# Mutating an antibody Fv against the antiterminator Rof

The target was the transcriptional antiterminator Rof, from Pseudomonadota: MINHRNESDYQPISCASYDQYEIAIMHRSRMHLVWDDGNVIYDQVVTPLNLRTADGQEFLVLRLDTGETREVRLDHIRRVATL

The starting Fv, numbered sequentially along each chain: VH: EVQLVQSGAEVKKPGASVKVSCKASGYTFIMDPMYWVRQAPGQGLEWIGEINTDTGRTNFNEKFKSRATLTVDTSTSTAYLELSSLRSEDTAVYYCARDIPLDYWGQGTLVTVSS VL: DIQMTQSPSSLSASVGDRVTITCKASQNINILLAWFQQKPGKAPKGLIYSASSLHSGVPSRFSGSGSGTDFTLTISSLQPEDFATYYCQQYRSIARTFGQGTKVEIK

Predicted complex (target, then binder):
């Protein structure tokens, strides 16, 4: 048997934190979001659109103030404050 | 009202390990990452690493990556830095701090490494 | 790593003086820069984040400006409690780095 290390480096967030994103999406609440892409830190006001799961990882789908849609892995979110 | 209270000063011999604690109060511990900084006597500030207090995810300054361990205990709202294989140049004040922009610092923990 | 260079390394000033400290990043950090004040024997204290946003309780005589690579901390009228060492820190990269510090002394 070949051991496929499909183990993602994804580290799940708490249920409480996940629920907070669901509430923000429901209300279309703008938020001040700090996140990283594994190297660079971003600090912007965004609009949360949805939550998505793929390949064992969870993502926040959001809209930037530029109108661009972006996906952010939940374990890379560093801070959030609803505006 | 936010407080970060660190453990007391330590005196260690070269080759030993030290574990510094940082107890948080006045905010929701898992909502903000914690980072660690040190300052050798008469020197500037040096970032050691960070921990996401919700997920346990860590990132380190490459200089410390092989010797530093960051952990949290969410039941006590306490973060820990462990530094192993101590050398005399590890003599410093070690600080915990909440990440920017909610920047609050602990009072610092002096670790002295001497023969 | 992103290198942060502060100028000057030290300065002497009198109460009431306008003090300017600069910080230069080795690459574009947008506005992800913080300023800290540290007095001898004390932990650093955050003054400014996002290049120009004052932390709560910080006197309005402190101001920050800049974006990209060049940043400035200004103290408009120096007070006795402002004699300290000041550090900039970039937080654009996960690997955070500080400037070497600027010591502000009584003339």
């Amino acid at each position: 048997m070949i051991n496929h290390r499909n183990e993602s480096d994804y580290q799940p967030i708490s249920c409480a934190s996940y629920d907070q994103y669901e509430i923000a999406i429901m209300h279309r609440s703008r938020m001040h979001l700090v996140w990283d892409d594994g190297n660079v830190i971003y600090d912007q006001v965004v609009t949360p659109l949805n939550l998505r799961t793929a390949d064992g990882q969870e993502f926040l789908v959001l809209r930037l103030d530029t109108g661009e849609t972006r996906e952010v892995r939940l374990d890379h979110i560093r801070r959030v404050a609803t505006l | 009202e936010v407080q970060l209270v660190q453990s007391g000063a330590e005196v260690k011999k070269p080759g030993a390990s030290v574990k510094v604690s940082c107890k948080a109060s006045g905010y929701t511990f898992i909502m903000d990452p914690m980072y660690w900084v040190r300052q050798a006597p008469g020197q500037g500030l040096e970032w050691i690493g960070e921990i996401n207090t919700d997920t346990g995810r860590t990132n380190f300054n490459e200089k410390f990556k092989s010797r530093a361990t960051l952990t949290v205990d969410t039941s006590t709202s306490t973060a820990y830095l462990e530094l192993s294989s101590l050398r005399s140049e590890d003599t410093a004040v070690y600080y915990c701090a909440r990440d920017i922009p909610l920047d609050y610092w602990g009072q610092g923990t002096l670790v002295t490494v001497s023969s | 790593d992103i290198q942060m260079t502060q100028s000057p390394s030290s300065l002497s000033a009198s109460v009431g003086d306008r003090v300017t400290i600069t910080c230069k990043a080795s690459q574009n950090i947008n506005i992800l820069l913080a300023w800290f004040q540290q007095k001898p024997g004390k932990a650093p204290k955050g003054l400014i984040y996002s290049a120009s946003s004052l932390h709560s309780g910080v006197p309005s005589r402190f101001s920050g400006s800049g974006s990209g690579t060049d940043f400035t901390l200004t103290i408009s009228s120096l007070q006795p409690e402002d004699f300290a060492t000041y550090y900039c820190q970039q937080y654009r990269s996960i690997a955070r780095t500080f400037g070497q510090g600027t010591k502000v002394e009584i003339k």

Every structure and outcome here was predicted by computer, and none was tested experimentally.

## Heavy L102->I, light R92->V and I94->Y

Our first round, heavy L102->I with light R92->V and I94->Y, came out far behind the starting design in the prediction. Heavy L102 had rested against target R79, while light R92 and I94 had made backbone hydrogen bonds with target I41 and N39. The variant had no reliable pose, so the contacts could not single out a cause.

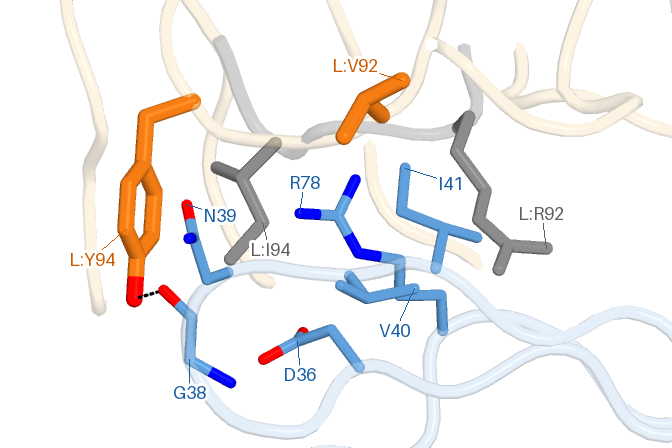
Light I94->Y and R92->V near target D36 and G38 through I41, with old side chains gray, new ones orange and the target blue. Throughout, dashed lines are the polar contacts of just the one model drawn; only those that persist from model to model count as bonds in the text.

## Heavy M31->T, R57->E and I100->V

Heavy M31->T, R57->E and I100->V scored below the start, with no trustworthy pose. Heavy R57 had formed a salt bridge with target D36 and hydrogen bonds with target D75 and H76. Glutamate might have been repelled by those aspartates, although the other mutations could also have contributed.

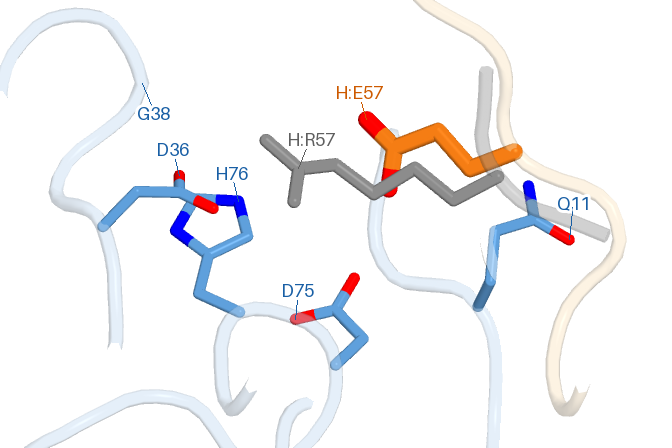
Heavy R57->E beside target D36, D75 and H76.

## Heavy N52->P, R57->K and P101->V, light L32->E

With heavy N52->P, R57->K and P101->V plus light L32->E, the Fv was predicted to bind far worse, and its placement was uncertain. Lysine kept the charge of heavy R57 but lacked arginine's broad hydrogen-bonding head. The other residues had only grazed the target, though exchanging prolines could have reshaped the loops.

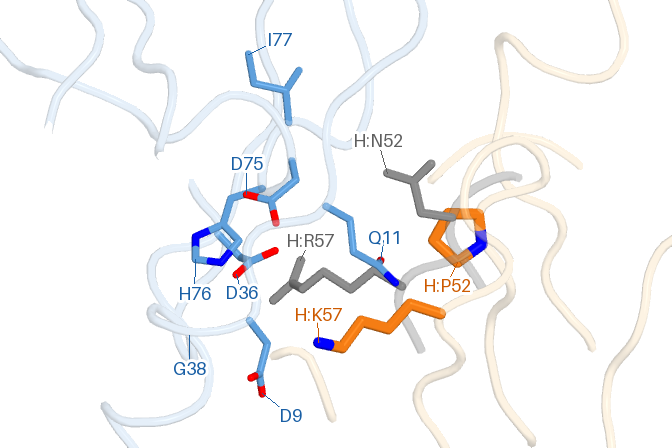
Heavy R57->K and N52->P near target D36, D75, H76 and I77.

## Light S93->V

Light S93->V came out ahead in the prediction and became the running best. In the third light-chain loop, serine had only brushed target N39 and I41, whereas valine packed against target N39 and V40. Its branched, nonpolar side chain probably covered that surface better.

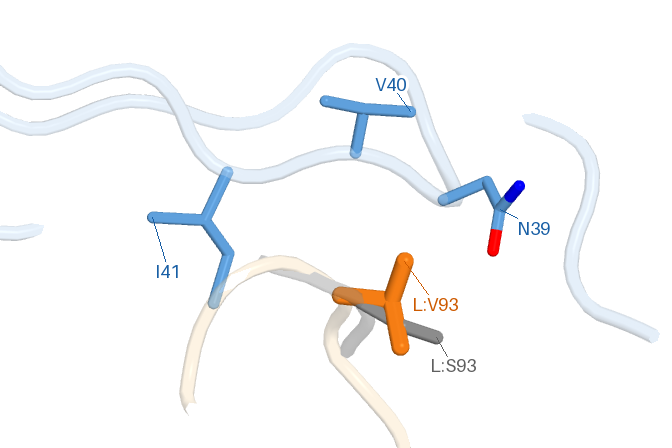
Light S93->V beside target N39, V40 and I41.

## Heavy D32->G and N59->L, light R92->I and I94->L

The predicted effect of heavy D32->G and N59->L with light R92->I and I94->L was negative. Glycine gave up the salt bridge and packing of heavy D32 with target R79, and heavy L59 found no lasting contact. Both light-chain positions kept their backbone hydrogen bonds, but light 92 stopped packing against target V40. Either loss could have mattered.

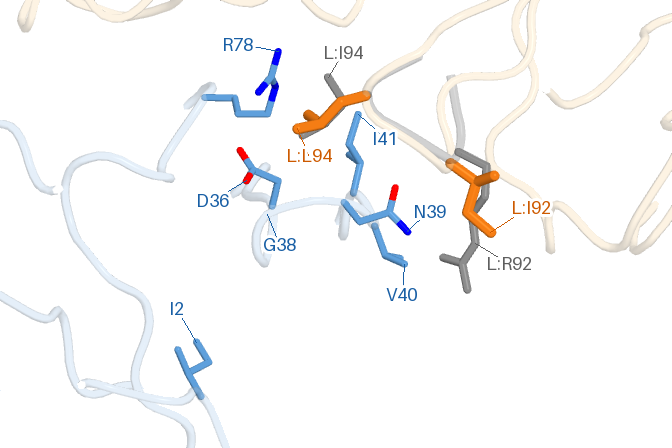
Light I94->L and R92->I along target D36 and G38 through I41.

## Heavy D32->Y, P33->W and T55->S

Heavy D32->Y, P33->W and T55->S scored far above the running best, and all were carried forward. In the first heavy-chain loop, Y32 lay against target R79 without the old salt bridge. Heavy P33 had packed only on target R78; tryptophan also reached target H76 and hydrogen-bonded to the backbone of target I77.

Heavy S55 stayed against target Q11 and I13. Nearby, heavy N52 gained a hydrogen bond to the target D75 backbone, and heavy R57 left target D36 and bonded to the target D9 backbone. Aromatic rings suit the flat faces of arginine and histidine, which may have helped, but the gain belonged to the set.

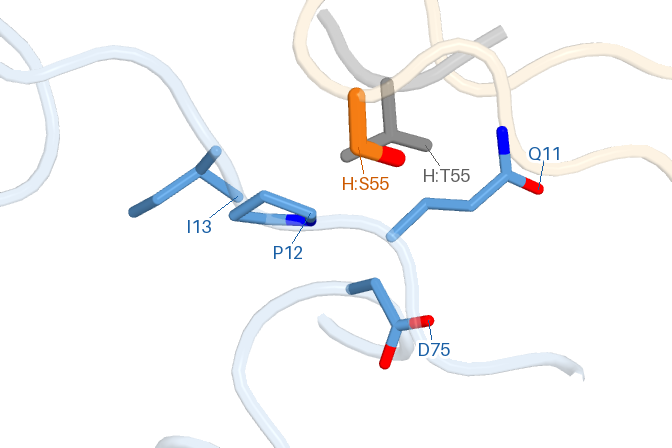
Heavy T55->S near target Q11, P12, I13 and D75.

## Heavy I100->F, light I31->T, H55->Q and Y91->L

Heavy I100->F with light I31->T, H55->Q and Y91->L was predicted to bind better, giving a new running best. In the third heavy-chain loop, isoleucine had leaned on target R78, while phenylalanine settled on target V34 and I41, a natural hydrophobic match. The mutated light-chain residues made little or no contact before or after. Heavy Y32 also gained a hydrogen bond to target R79, and light R96 packed against target I41. The new ring was a plausible contributor, though never tested alone.

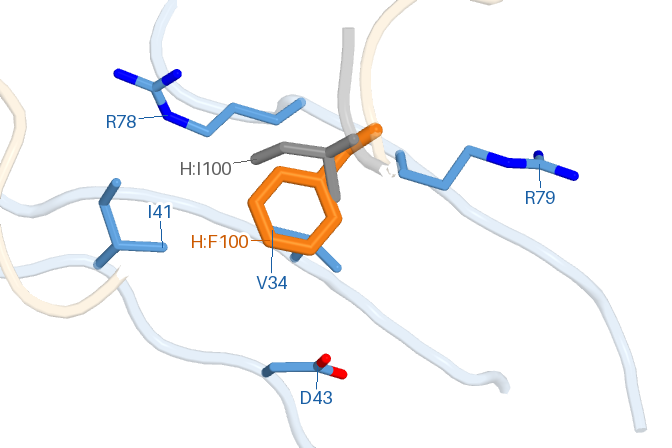
Heavy I100->F among target V34, I41, R78 and R79.

## Heavy Y32->R, G56->F and D99->S

Heavy Y32->R, G56->F and D99->S fell behind the running best in the prediction. Heavy R32 still packed against target R79, but replaced a hydrogen bond with neighboring positive charges. Heavy 56 and 99 remained marginal contacts, near target Q11 and R78 respectively. Losing glycine's flexibility or aspartate's charge could have hurt, but this round could not separate the effects.

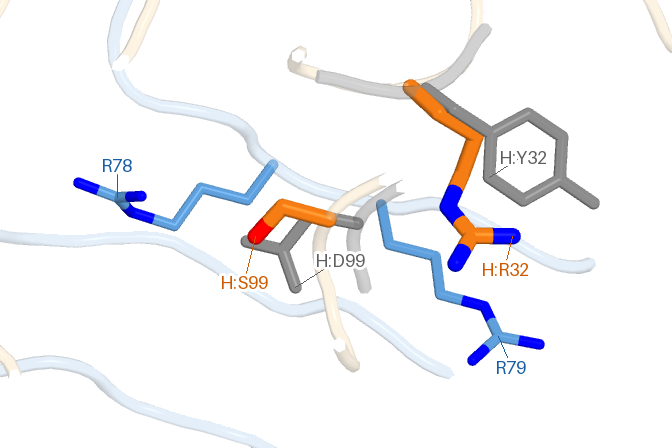
Heavy Y32->R and D99->S near target R78 and R79.

## Heavy W33->V

On its own, heavy W33->V had a negative predicted effect. Tryptophan had spanned target H76, I77 and R78, whereas valine reached only R78 and could not donate the side-chain hydrogen bond to the I77 backbone. Heavy R57 also switched its salt bridge from target D75 to D36. The indole's breadth and its NH probably both helped here.

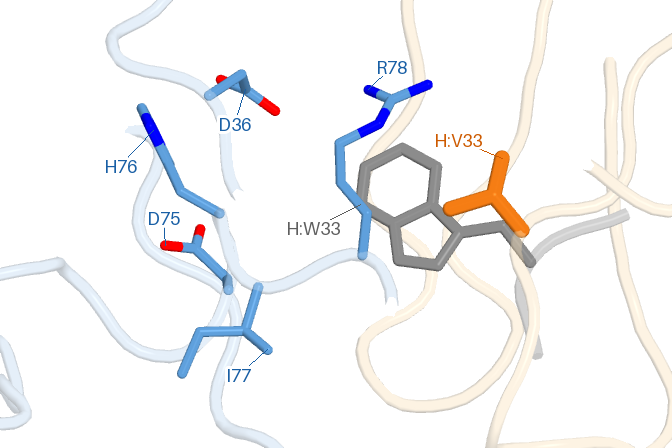
Heavy W33->V beside target H76, I77 and R78.

## Heavy F100->W, light R92->M and I94->S

Heavy F100->W with light R92->M and I94->S scored far below the running best. Tryptophan kept target V34 but traded target I41 for R79. Light M92 preserved its backbone bond to target I41. Light S94, however, lost isoleucine's packing across target D36, G38 and N39, along with the backbone bond to N39. Weaker nonpolar coverage at both sites was a possible explanation.

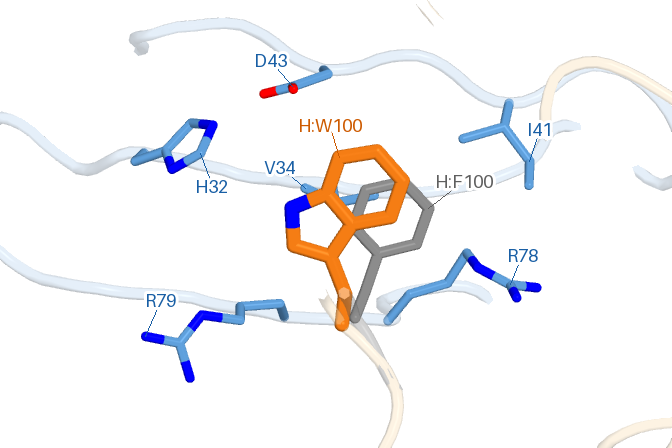
Heavy F100->W among target V34, I41 and R79.

## Heavy Y32->A, N52->I and S55->D, light L91->V

For heavy Y32->A, N52->I and S55->D with light L91->V, the predicted effect was strongly negative, and no dependable pose emerged. Alanine removed the ring that had met target R79, and isoleucine could not make the side-chain hydrogen bond of heavy N52. Aspartate brought charge to a position beside target Q11 and I13, near the acidic D75. Any of these might have contributed.

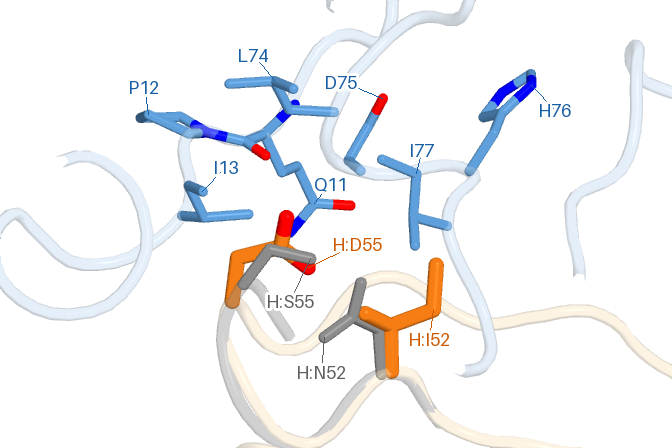
Heavy S55->D and N52->I, overlaid on the earlier design's pose, near target Q11, I13 and D75.

## Heavy S55->V and G56->R, light V93->Q

Heavy S55->V and G56->R with light V93->Q were predicted to bind worse. Heavy V55 still packed against target Q11 and I13 but lost the backbone hydrogen bond to Q11, and heavy R56 found no stable partner. Light Q93, like valine, only skimmed the target. Heavy W33 also slipped off target H76, suggesting a shift in how the heavy-chain loops sat.

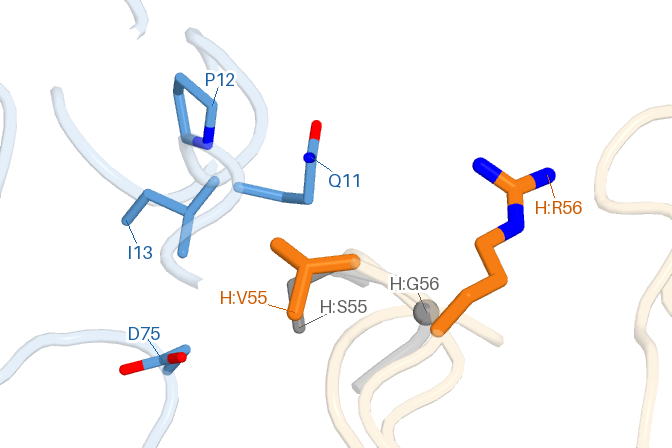
Heavy S55->V and G56->R near target Q11, P12 and I13.

## Heavy S55->D and R57->G, light R92->K

Heavy S55->D and R57->G with light R92->K came out far behind in the prediction, without a credible pose. In the running best, heavy R57 formed salt bridges with target D9 and D75 and a hydrogen bond with target H76. Removing it while adding an aspartate nearby probably suited this acidic patch poorly, though no mutation was isolated.

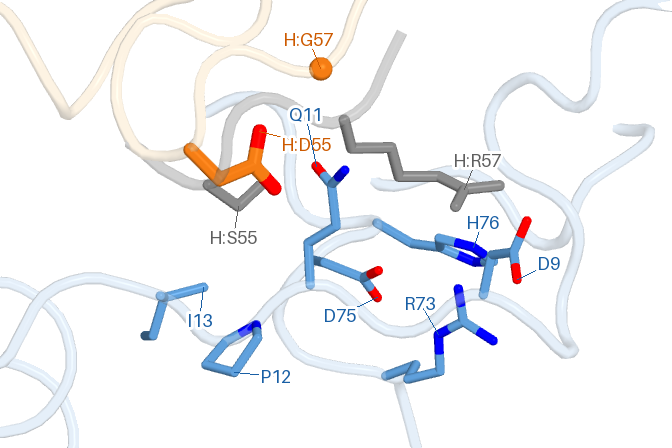
Heavy R57->G and S55->D near target D9, Q11, D75 and H76.

## Light V93->S

Reverting with light V93->S scored about level with the running best, so valine stayed. By now valine only grazed target N39, V40 and I41, and serine made similarly faint contact. Valine's earlier advantage apparently depended on the surrounding design.

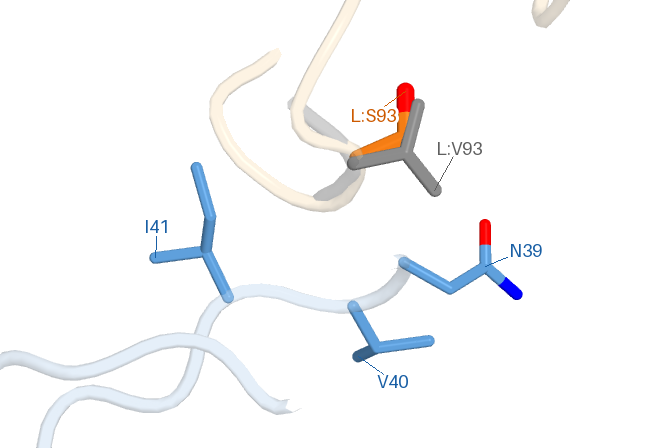
Light V93->S beside target N39, V40 and I41.

## Heavy Y32->R

Heavy Y32->R alone left the prediction essentially unchanged, and tyrosine was retained. Arginine kept the packing against target R79 despite their like charges, while heavy F100 gained a backbone hydrogen bond to that residue. The earlier setback involving this mutation therefore probably arose from heavy G56->F, D99->S or the combination.

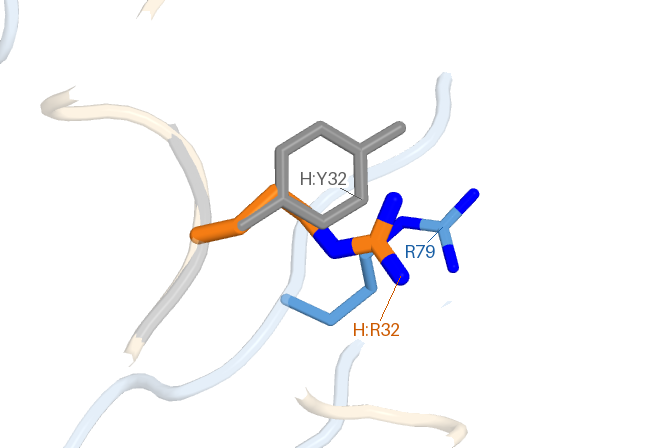
Heavy Y32->R beside target R79.

## The final design

The overall best carried heavy D32->Y, P33->W, T55->S and I100->F, with light I31->T, H55->Q, Y91->L and S93->V. It was predicted to bind far better than the start, with a confidently modelled interface.

Its sequence was: VH: EVQLVQSGAEVKKPGASVKVSCKASGYTFIMYWMYWVRQAPGQGLEWIGEINTDSGRTNFNEKFKSRATLTVDTSTSTAYLELSSLRSEDTAVYYCARDFPLDYWGQGTLVTVSS VL: DIQMTQSPSSLSASVGDRVTITCKASQNINTLLAWFQQKPGKAPKGLIYSASSLQSGVPSRFSGSGSGTDFTLTISSLQPEDFATYYCQQLRVIARTFGQGTKVEIK

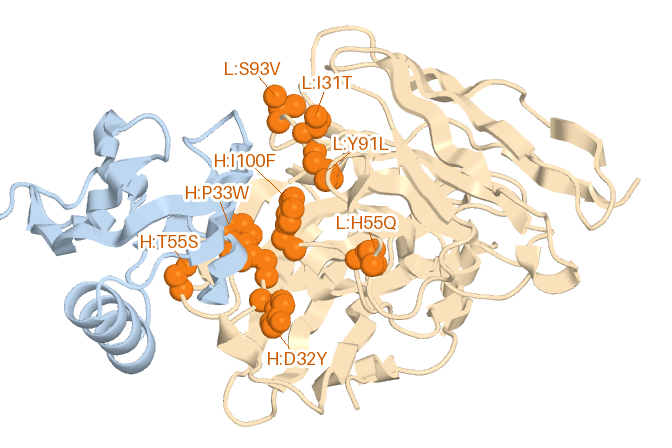
The final complex, with the target pale blue, the binder pale orange and side chains that differ from the start as orange spheres.

## What the predictions favored against Rof

The clearest preference was tryptophan over valine at heavy 33, covering target H76 through R78 and bonding to the backbone. The predictions also favored phenylalanine at heavy 100, on target V34 and I41, and a sizeable aliphatic residue at light 94, across target D36, G38 and N39, though both were judged only in combinations. Heavy 32 accepted tyrosine or arginine, suggesting that packing against target R79 mattered more than charge. Light 93 ultimately tolerated valine or serine.

Around these, the best design kept polar partners: heavy R57 for target D9 and D75, heavy N52 for the D75 backbone, and a small heavy S55 beside target Q11. Heavy E50 paired with target R78, and heavy D54 with target S14 and S17, but neither was varied. Light 92 and 94 held target I41 and N39 through their backbones.

The predictions argued against shrinking heavy W33. More tentatively, since these mutations always came with others, they disfavored replacing heavy R57, adding bulk at heavy G56, placing aspartate at heavy 55 or cutting light I94 down to serine.